Fitting an antibody to an MqsA family antitoxin

How does one binding surface satisfy greasy side chains, acidic groups and exposed backbone all at once? That is the problem posed by this site on a type II toxin-antitoxin system MqsA family antitoxin. It spans a cysteine-bearing loop, several strands and a helix, and covering its nonpolar parts means approaching polar groups that need partners once they lose their water.

The target sequence is: MAHNYGDCSFCGGEVKEQRVELEYRYKGQLYLFENVPVGVCQQCGEKFLTAEVAKIIEHMVKTKQKWDKTITVPVAVFHKSAIV

The starting binder, an antibody Fv, is: VH: QVQLVESGGGVVRPGRSLRLSCAASGFTFSSYVMNWVRQAPGKGLEWVAYITRGGRKAYYRDSVKGRFTISRDDSKNTLYLQMNSLRTEDTAVYYCARQDHLKIGGFAVLTGLDVWGLGTTVTVSS VL: DIVMTQSPLSLSVTPGEPASISCRSSQSLDYLDGHAFLDWYLQKPGHSPQLLIYLSFIRASGVPDRFSGSGSGTEYTLKISRVEAEDVGVYYCMQNYQRPYTFGQGTKLEIK

The two are predicted to dock like this:
Amino acid sequence: MAHNYGDCSFCGGEVKEQRVELEYRYKGQLYLFENVPVGVCQQCGEKFLTAEVAKIIEHMVKTKQKWDKTITVPVAVFHKSAIV
Amino acid sequence: QVQLVESGGGVVRPGRSLRLSCAASGFTFSSYVMNWVRQAPGKGLEWVAYITRGGRKAYYRDSVKGRFTISRDDSKNTLYLQMNSLRTEDTAVYYCARQDHLKIGGFAVLTGLDVWGLGTTVTVSS
Amino acid sequence: DIVMTQSPLSLSVTPGEPASISCRSSQSLDYLDGHAFLDWYLQKPGHSPQLLIYLSFIRASGVPDRFSGSGSGTEYTLKISRVEAEDVGVYYCMQNYQRPYTFGQGTKLEIK
Repeated sequence: MAHNYGDCSFCGGEVKEQRVELEYRYKGQLYLFENVPVGVCQQCGEKFLTAEVAKIIEHMVKTKQKWDKTITVPVAVFHKSAIV
Repeated sequence: QVQLVESGGGVVRPGRSLRLSCAASGFTFSSYVMNWVRQAPGKGLEWVAYITRGGRKAYYRDSVKGRFTISRDDSKNTLYLQMNSLRTEDTAVYYCARQDHLKIGGFAVLTGLDVWGLGTTVTVSS
Repeated sequence: DIVMTQSPLSLSVTPGEPASISCRSSQSLDYLDGHAFLDWYLQKPGHSPQLLIYLSFIRASGVPDRFSGSGSGTEYTLKISRVEAEDVGVYYCMQNYQRPYTFGQGTKLEIK
């Protein structure tokens, strides 16, 4: 999928596509997306997600029934006595 | 106190030039994208231009492109609008406006024009 | 250019009653997580515009909670739950989805 990022809206620098891992929370659930195309400004380092990609991500969490894989995430709970 | 104050408006004949200034105080001017917005007498709001942080790029509405130049001097906390080849349809109150920003999900977005100046009046008439 | 169309263009409201102003865009302004690139501004008589709502639903600092914004896609609404005399002025929607930024025509709110 080709994406046109244009100039950085913040600083006017060149924006280049980078493929990243993205965590996305939807209705209390955590989703992980791999290989997500984002724009990264080469001048100021700001990261941009296009509206097109944002819509695709939201569509997937709303309608996708079969995921490529799942992961297990350890959870630690802070207790009063545990921190003492 | 966050404040923007425009100056440099006046009455000029068509084809002449004016330079508007906008003095900023109470915030880190260099951290913000800055805009000019105008309002013709009895009419609505019309975006004119914005300039990026650091002044690297400027963007204009089509009707002023090639005639107007937005610029900034971060050492003086001042935004400028150089208006050349003025036309009667450029008659308006000109506002400078600060554009805010935030991150959504770690991604940068420009948001609203959260601070406006008082405006300076430009009248272009024969 | 994205065309912004407001309705109504004028509105006369009894104090204490609700008011609703609509804004339609010629294309979707949607972004992520229910946000959209749509602002609401109020210009009181004789004053500069002031930001009321940004990202379609977030109230700007100092804006009373009787103001709320909603909508998605191409249709957006500003609601005032109980109109007060200080709410008189012209309301504008604006998109910053893309350049050039464009405003609606304005909605003049008056008190009966």

Nothing here is measured in a lab: every structure and outcome is a computed prediction. Numbering runs sequentially along each chain. Binder residues are marked heavy or light, and the rest belong to the target. Each round is made from, and compared with, the best design so far, called the reference.

1. The first replacement is leucine in place of light Tyr97, a CDR-L3 residue resting against Ala51 in the target's helix. Predicted affinity is about unchanged, and the starting design stays the reference. Leucine finds no steady contact, and light Leu32 loses its touch on target Glu58. Neither contact seems to contribute much here.

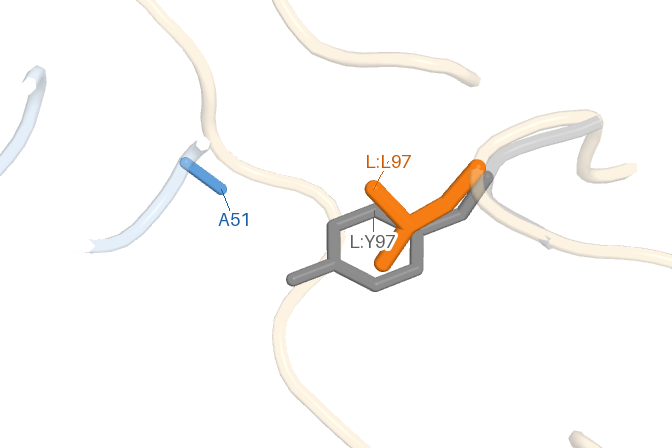
Leucine (orange) in place of light Tyr97 (gray), with target Ala51 in blue. Throughout, dashed lines are the polar contacts of just the one model drawn; some don't hold up in repeat predictions, and the text doesn't count them.

2. Phenylalanine goes in place of heavy Lys57, which reaches from CDR-H2 to form a salt bridge with target Asp7 and lies against Gly12. In the modelled complex, this variant binds far less favorably than the reference, and it is dropped. The phenylalanine cannot be placed reliably, so its contacts are unknown. A plausible cause is that a bulky, uncharged ring cannot replace lysine as a partner for the carboxylate.

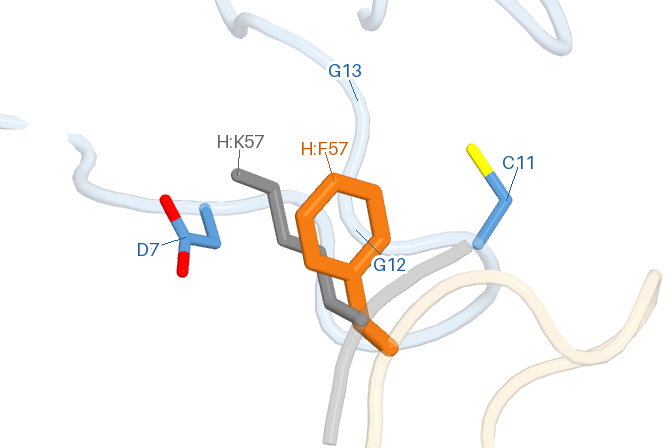
Phenylalanine in place of heavy Lys57, with target Asp7, Cys11, Gly12 and Gly13.

3. This round puts glycine in place of both heavy Val33, which touches target Phe10, and heavy Arg56, which covers Cys11 and Gly12 and hydrogen bonds to Gln43. The expectation is that the pair weakens binding, so neither is kept. Heavy Gly33 has no lasting contact, heavy Gly56 only grazes Cys11, and heavy Tyr59 loses its hydrogen bond to Asp7. Lost packing or a looser backbone could be responsible, and this round alone cannot say at which position.

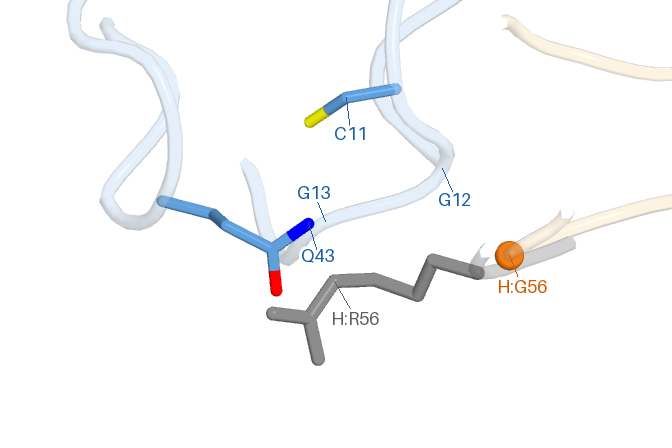
Glycine in place of heavy Arg56, one of the paired replacements, with target Cys11, Gly12, Gly13 and Gln43.

4. Now glycine goes in place of heavy Arg56 alone, the side chain that meets target Cys11, Gly12 and Gln43. This binder is predicted to engage the target about as tightly as the reference, which stays as it is. Again the glycine only brushes Cys11, so the arginine's contacts appear dispensable. That points to the removal of heavy Val33 from beside Phe10, alone or in combination, as the cost in round 3.

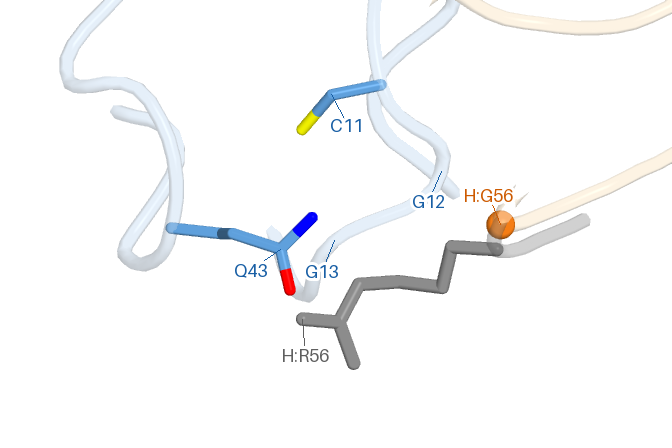
Glycine in place of heavy Arg56, with target Cys11, Gly12, Gly13 and Gln43.

5. Tyrosine goes in place of heavy Lys103, a CDR-H3 residue salt-bridged to target Glu46. Predicted binding moves upward, and this variant becomes the reference. The tyrosine both hydrogen bonds to Glu46 and lies against it. Elsewhere, light Tyr31 gains contact with Ala51, while heavy Tyr50 loses a hydrogen bond to the Ser9 backbone. Exposed salt bridges often yield little because water solvates both charges well, so a ring that adds packing while keeping a polar link may be the better partner.

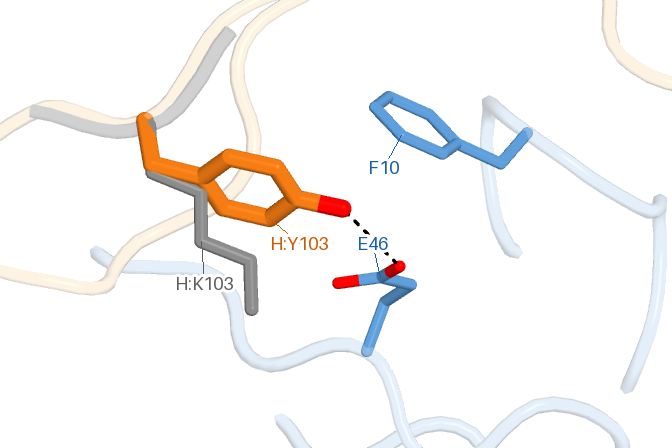
Tyrosine in place of heavy Lys103, with target Phe10 and Glu46.

6. Next is tyrosine in place of heavy His101, which sits against target Phe10. Computed affinity stays about level, and the reference is unchanged. Tyrosine leans on Phe10 as histidine does and picks up no new partner, which suggests that either ring can do this job.

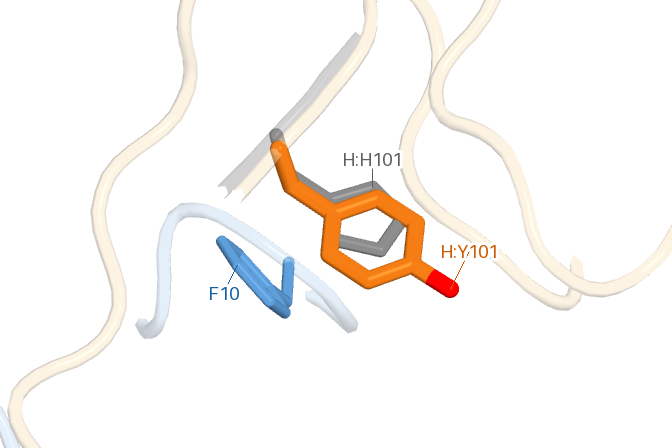
Tyrosine in place of heavy His101, with target Phe10.

7. Tyrosine in place of heavy His101, beside target Phe10, now comes with phenylalanine in place of light Leu32, a CDR-L1 residue touching Tyr24, Ala54 and Glu58. The modelled complex is more favorable than the reference, and both replacements carry forward. Heavy Tyr101 stays on Phe10. Light Phe32 keeps the leucine's partners and also reaches Leu49 and Ile57, though light Tyr31 leaves Ala54. Since the heavy replacement is neutral alone, the phenylalanine probably supplies the gain, by better filling the largely nonpolar surface between strand and helix.

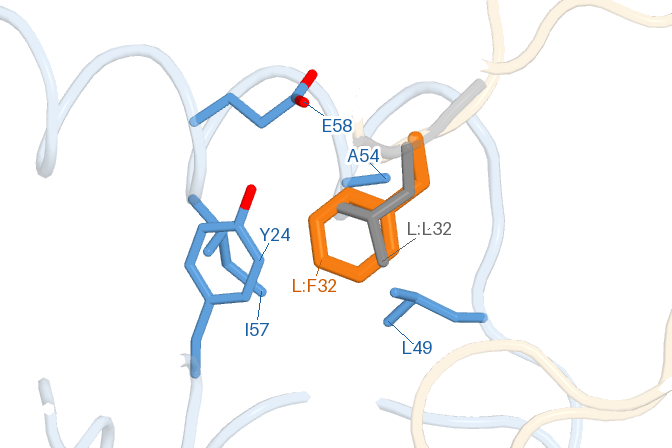
Phenylalanine in place of light Leu32, with target Tyr24, Leu49, Ala54, Ile57 and Glu58.

8. Tyrosine goes in place of heavy Gly105, a CDR-H3 residue with no consistent target contact. The prediction is that this strengthens binding, and the variant becomes the reference. The ring settles against target Tyr24 and the residue hydrogen bonds to the backbone of Arg25, while light Phe32 slips off Ile57. The likely benefit is a new foothold on this strand, which offers both an aromatic neighbor and a polar backbone group.

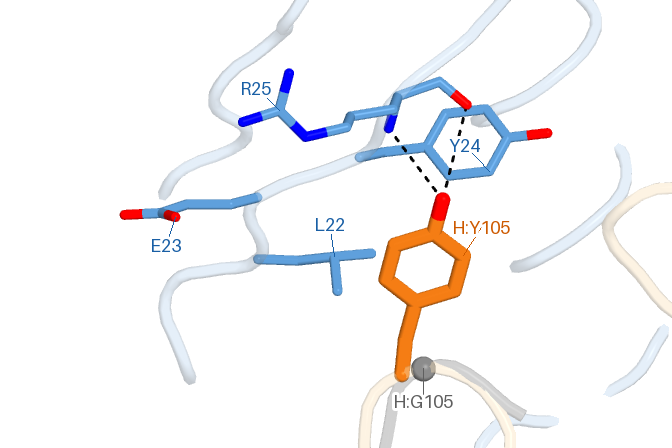
Tyrosine in place of heavy Gly105, with target Leu22, Glu23, Tyr24 and Arg25.

9. Leucine goes in place of heavy Tyr105, the partner of target Tyr24 and Arg25, together with alanine in place of heavy Val109, which skims Phe10. This binder is expected to hold the target less tightly than the reference and is set aside. Leucine still meets Tyr24 but makes no bond to Arg25, alanine still skims Phe10, and the bond from heavy Tyr50 to Ser9, present again in the reference, is lost. The missing hydroxyl is a tempting explanation, but the valine might also support the loop, and the two effects cannot be separated.

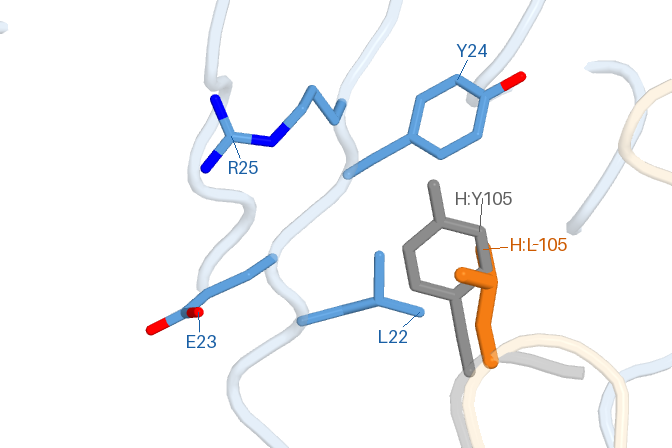
Leucine in place of heavy Tyr105, with target Leu22, Glu23, Tyr24 and Arg25.

10. Threonine goes in place of light Tyr31, which hydrogen bonds to the backbone of target Leu49 and lies across Leu49 and Ala51. Predicted binding falls sharply, so the tyrosine stays. Threonine makes only a glancing contact with Ala54, and heavy Tyr50 loses its bond to Ser9. Although threonine also has a hydroxyl, it is probably too short to reach the same backbone or cover the same surface.

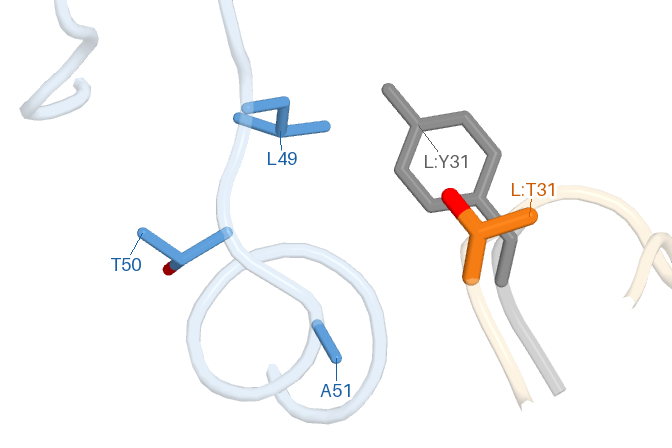
Threonine in place of light Tyr31, with target Leu49, Thr50 and Ala51.

11. This round puts threonine in place of heavy Tyr50, the CDR-H2 residue bonded to the backbone of target Ser9. Modelled affinity is essentially unchanged, and the reference stands. Threonine has no steady hold on the target. Heavy Arg53 gains contact with Cys11 and gives up a salt bridge to Glu46 that it makes in the reference. The Ser9 bond, which comes and goes between designs, appears to be worth little.

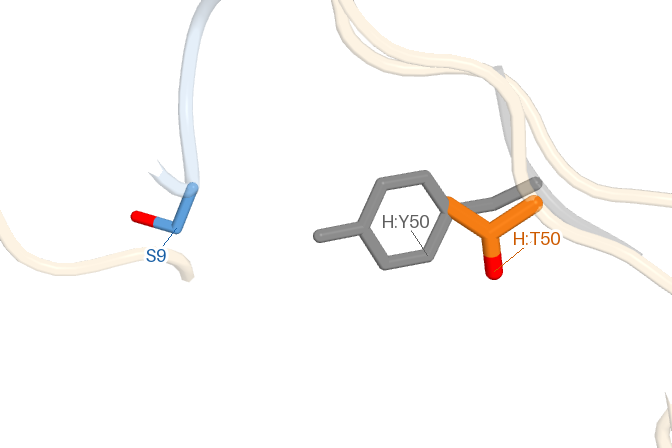
Threonine in place of heavy Tyr50, with target Ser9.

12. Arginine goes in place of heavy Gly106, which lies just within reach of target Lys47. In the computed complex, the variant binds less favorably than the reference, and it is not kept. Arginine gains a hydrogen bond to the Glu21 backbone, while heavy Tyr50 loses its bond to Ser9. These contacts do not explain the decline. Perhaps CDR-H3 needs glycine's small size or backbone freedom here.

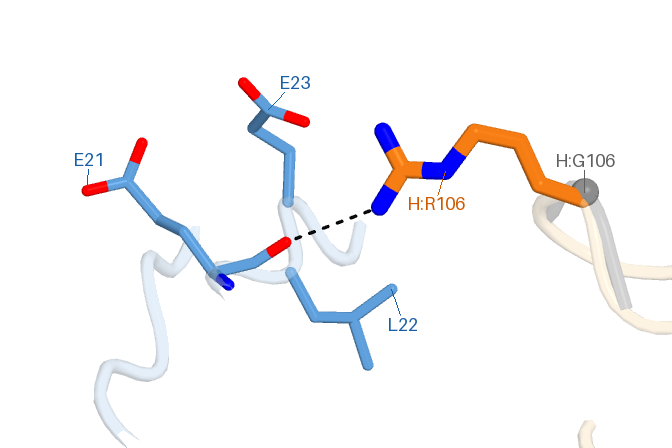
Arginine in place of heavy Gly106, with target Glu21, Leu22 and Glu23.

13. Leucine goes in place of heavy Tyr50, the partner of the target's Ser9 backbone. The expectation is that binding stays about the same, and the reference keeps its tyrosine. Leucine makes no persistent contact, heavy Arg53 again trades Glu46 for Cys11, and light Tyr97 leaves Ala51. With both a small polar and a nonpolar replacement tolerated, this position looks permissive.

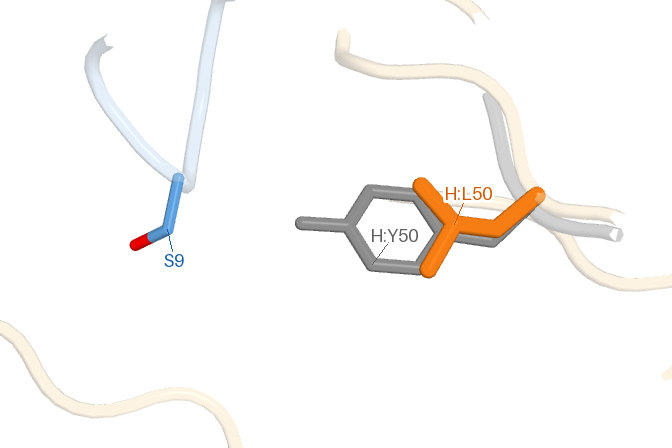
Leucine in place of heavy Tyr50, with target Ser9.

14. Serine goes in place of heavy Thr52, which nestles against target Phe10, Cys11 and Gly12 and hydrogen bonds to the Cys11 backbone. This binder is predicted to engage about as tightly as the reference, which is retained. Serine keeps the bond and contact with Cys11 but not the other packing. Heavy Arg53 shifts from Glu46 to Cys11, and heavy Tyr50 releases Ser9. The shared hydroxyl probably matters more than threonine's methyl group.

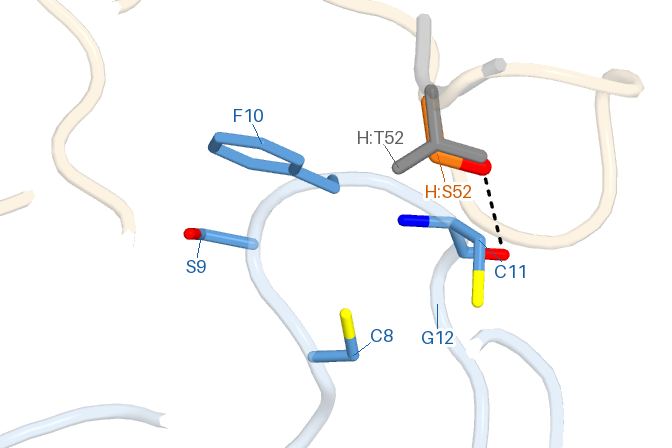
Serine in place of heavy Thr52, with the target loop from Cys8 to Gly12.

15. Histidine goes in place of heavy Arg53, and arginine in place of heavy Tyr59. Heavy Arg53 rests on target Phe10, bonds to it backbone to backbone and pairs with Glu46, while heavy Tyr59 now only grazes Asp7. Predicted binding moves downward, and both replacements are discarded. Histidine keeps the Phe10 interactions and adds Cys11 but lacks the salt bridge, and the new arginine scarcely reaches Asp7. Light Phe32 regains Ile57, and heavy Tyr50 loses Ser9. The same salt bridge disappears harmlessly in rounds 11, 13 and 14, so the contacts give no clear cause, and neither replacement can be singled out.

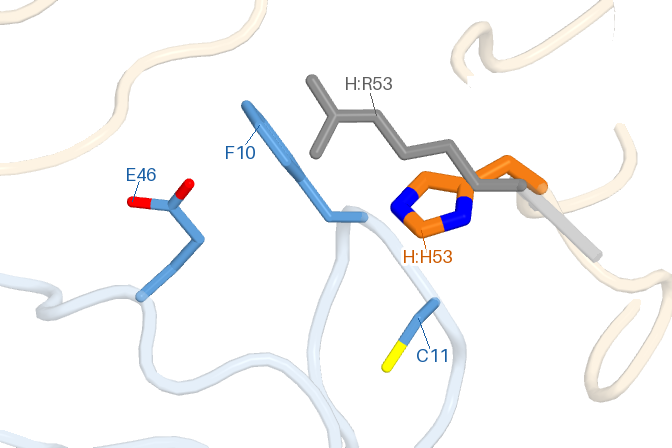
Histidine in place of heavy Arg53, with target Phe10, Cys11 and Glu46.

16. Aspartate goes in place of light Phe32, which covers target Tyr24, Leu49, Ala54 and Glu58. Predicted affinity is greatly reduced, and the phenylalanine stays. Aspartate has only faint contact with Ala54 and Glu58, and its neighbors shift: light Tyr31 loses its Leu49 bond and Ala51 contact, light Asp30 meets Lys55, and light Asp33 touches Lys62 and sits near the like-charged Glu58. Heavy Tyr50 also loses Ser9. Putting a carboxylate on a greasy patch beside a glutamate probably unseats CDR-L1.

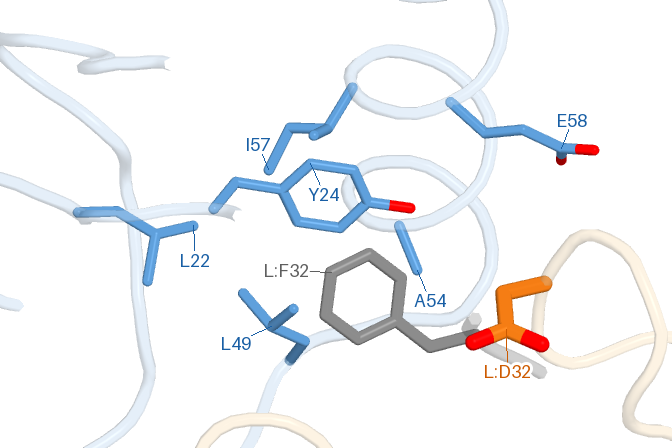
Aspartate in place of light Phe32, with target Leu22, Tyr24, Leu49, Ala54, Ile57 and Glu58.

The best design overall comes from round 8. It has tyrosine in place of heavy His101, heavy Lys103 and heavy Gly105, and phenylalanine in place of light Leu32. It is predicted to bind far better than the start, with a confidently modelled interface.

Its sequence is: VH: QVQLVESGGGVVRPGRSLRLSCAASGFTFSSYVMNWVRQAPGKGLEWVAYITRGGRKAYYRDSVKGRFTISRDDSKNTLYLQMNSLRTEDTAVYYCARQDYLYIYGFAVLTGLDVWGLGTTVTVSS VL: DIVMTQSPLSLSVTPGEPASISCRSSQSLDYFDGHAFLDWYLQKPGHSPQLLIYLSFIRASGVPDRFSGSGSGTEYTLKISRVEAEDVGVYYCMQNYQRPYTFGQGTKLEIK

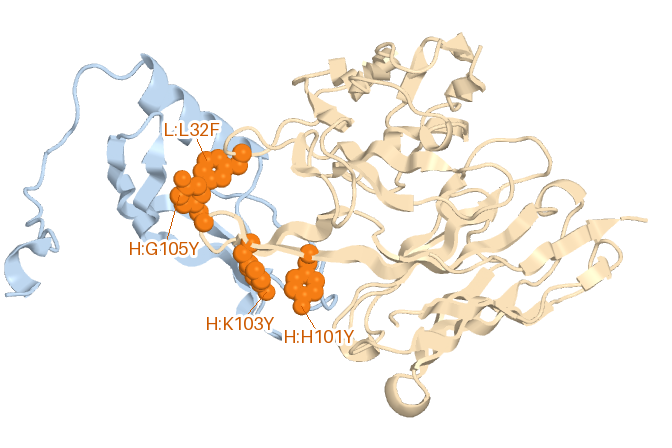
The whole final complex, with the target pale blue, the binder pale orange and the side chains that differ from the start as orange spheres.

For this target, the predictions favor aromatic side chains, with a hydroxyl where a polar partner is in reach. That means tyrosine at heavy 103 for Glu46, at heavy 105 for Tyr24 and the Arg25 backbone, and at light 31 for the Leu49 backbone, plus phenylalanine at light 32 between strand and helix. Heavy Phe107 and heavy Ala108 lie along the target's Lys47 and Phe48 and look central, though no round tests them.

At the target's cysteine-bearing loop, the predictions favor lysine at heavy 57 opposite Asp7 and probably valine at heavy 33 against Phe10. Either small hydroxyl residue serves at heavy 52, and either ring tried at heavy 101, while heavy 50, heavy 56 and light 97 tolerate their single replacements. The changes to avoid are an acid at light 32, a short side chain at light 31, an uncharged ring at heavy 57, arginine for the glycine at heavy 106, and the paired replacements of rounds 3, 9 and 15.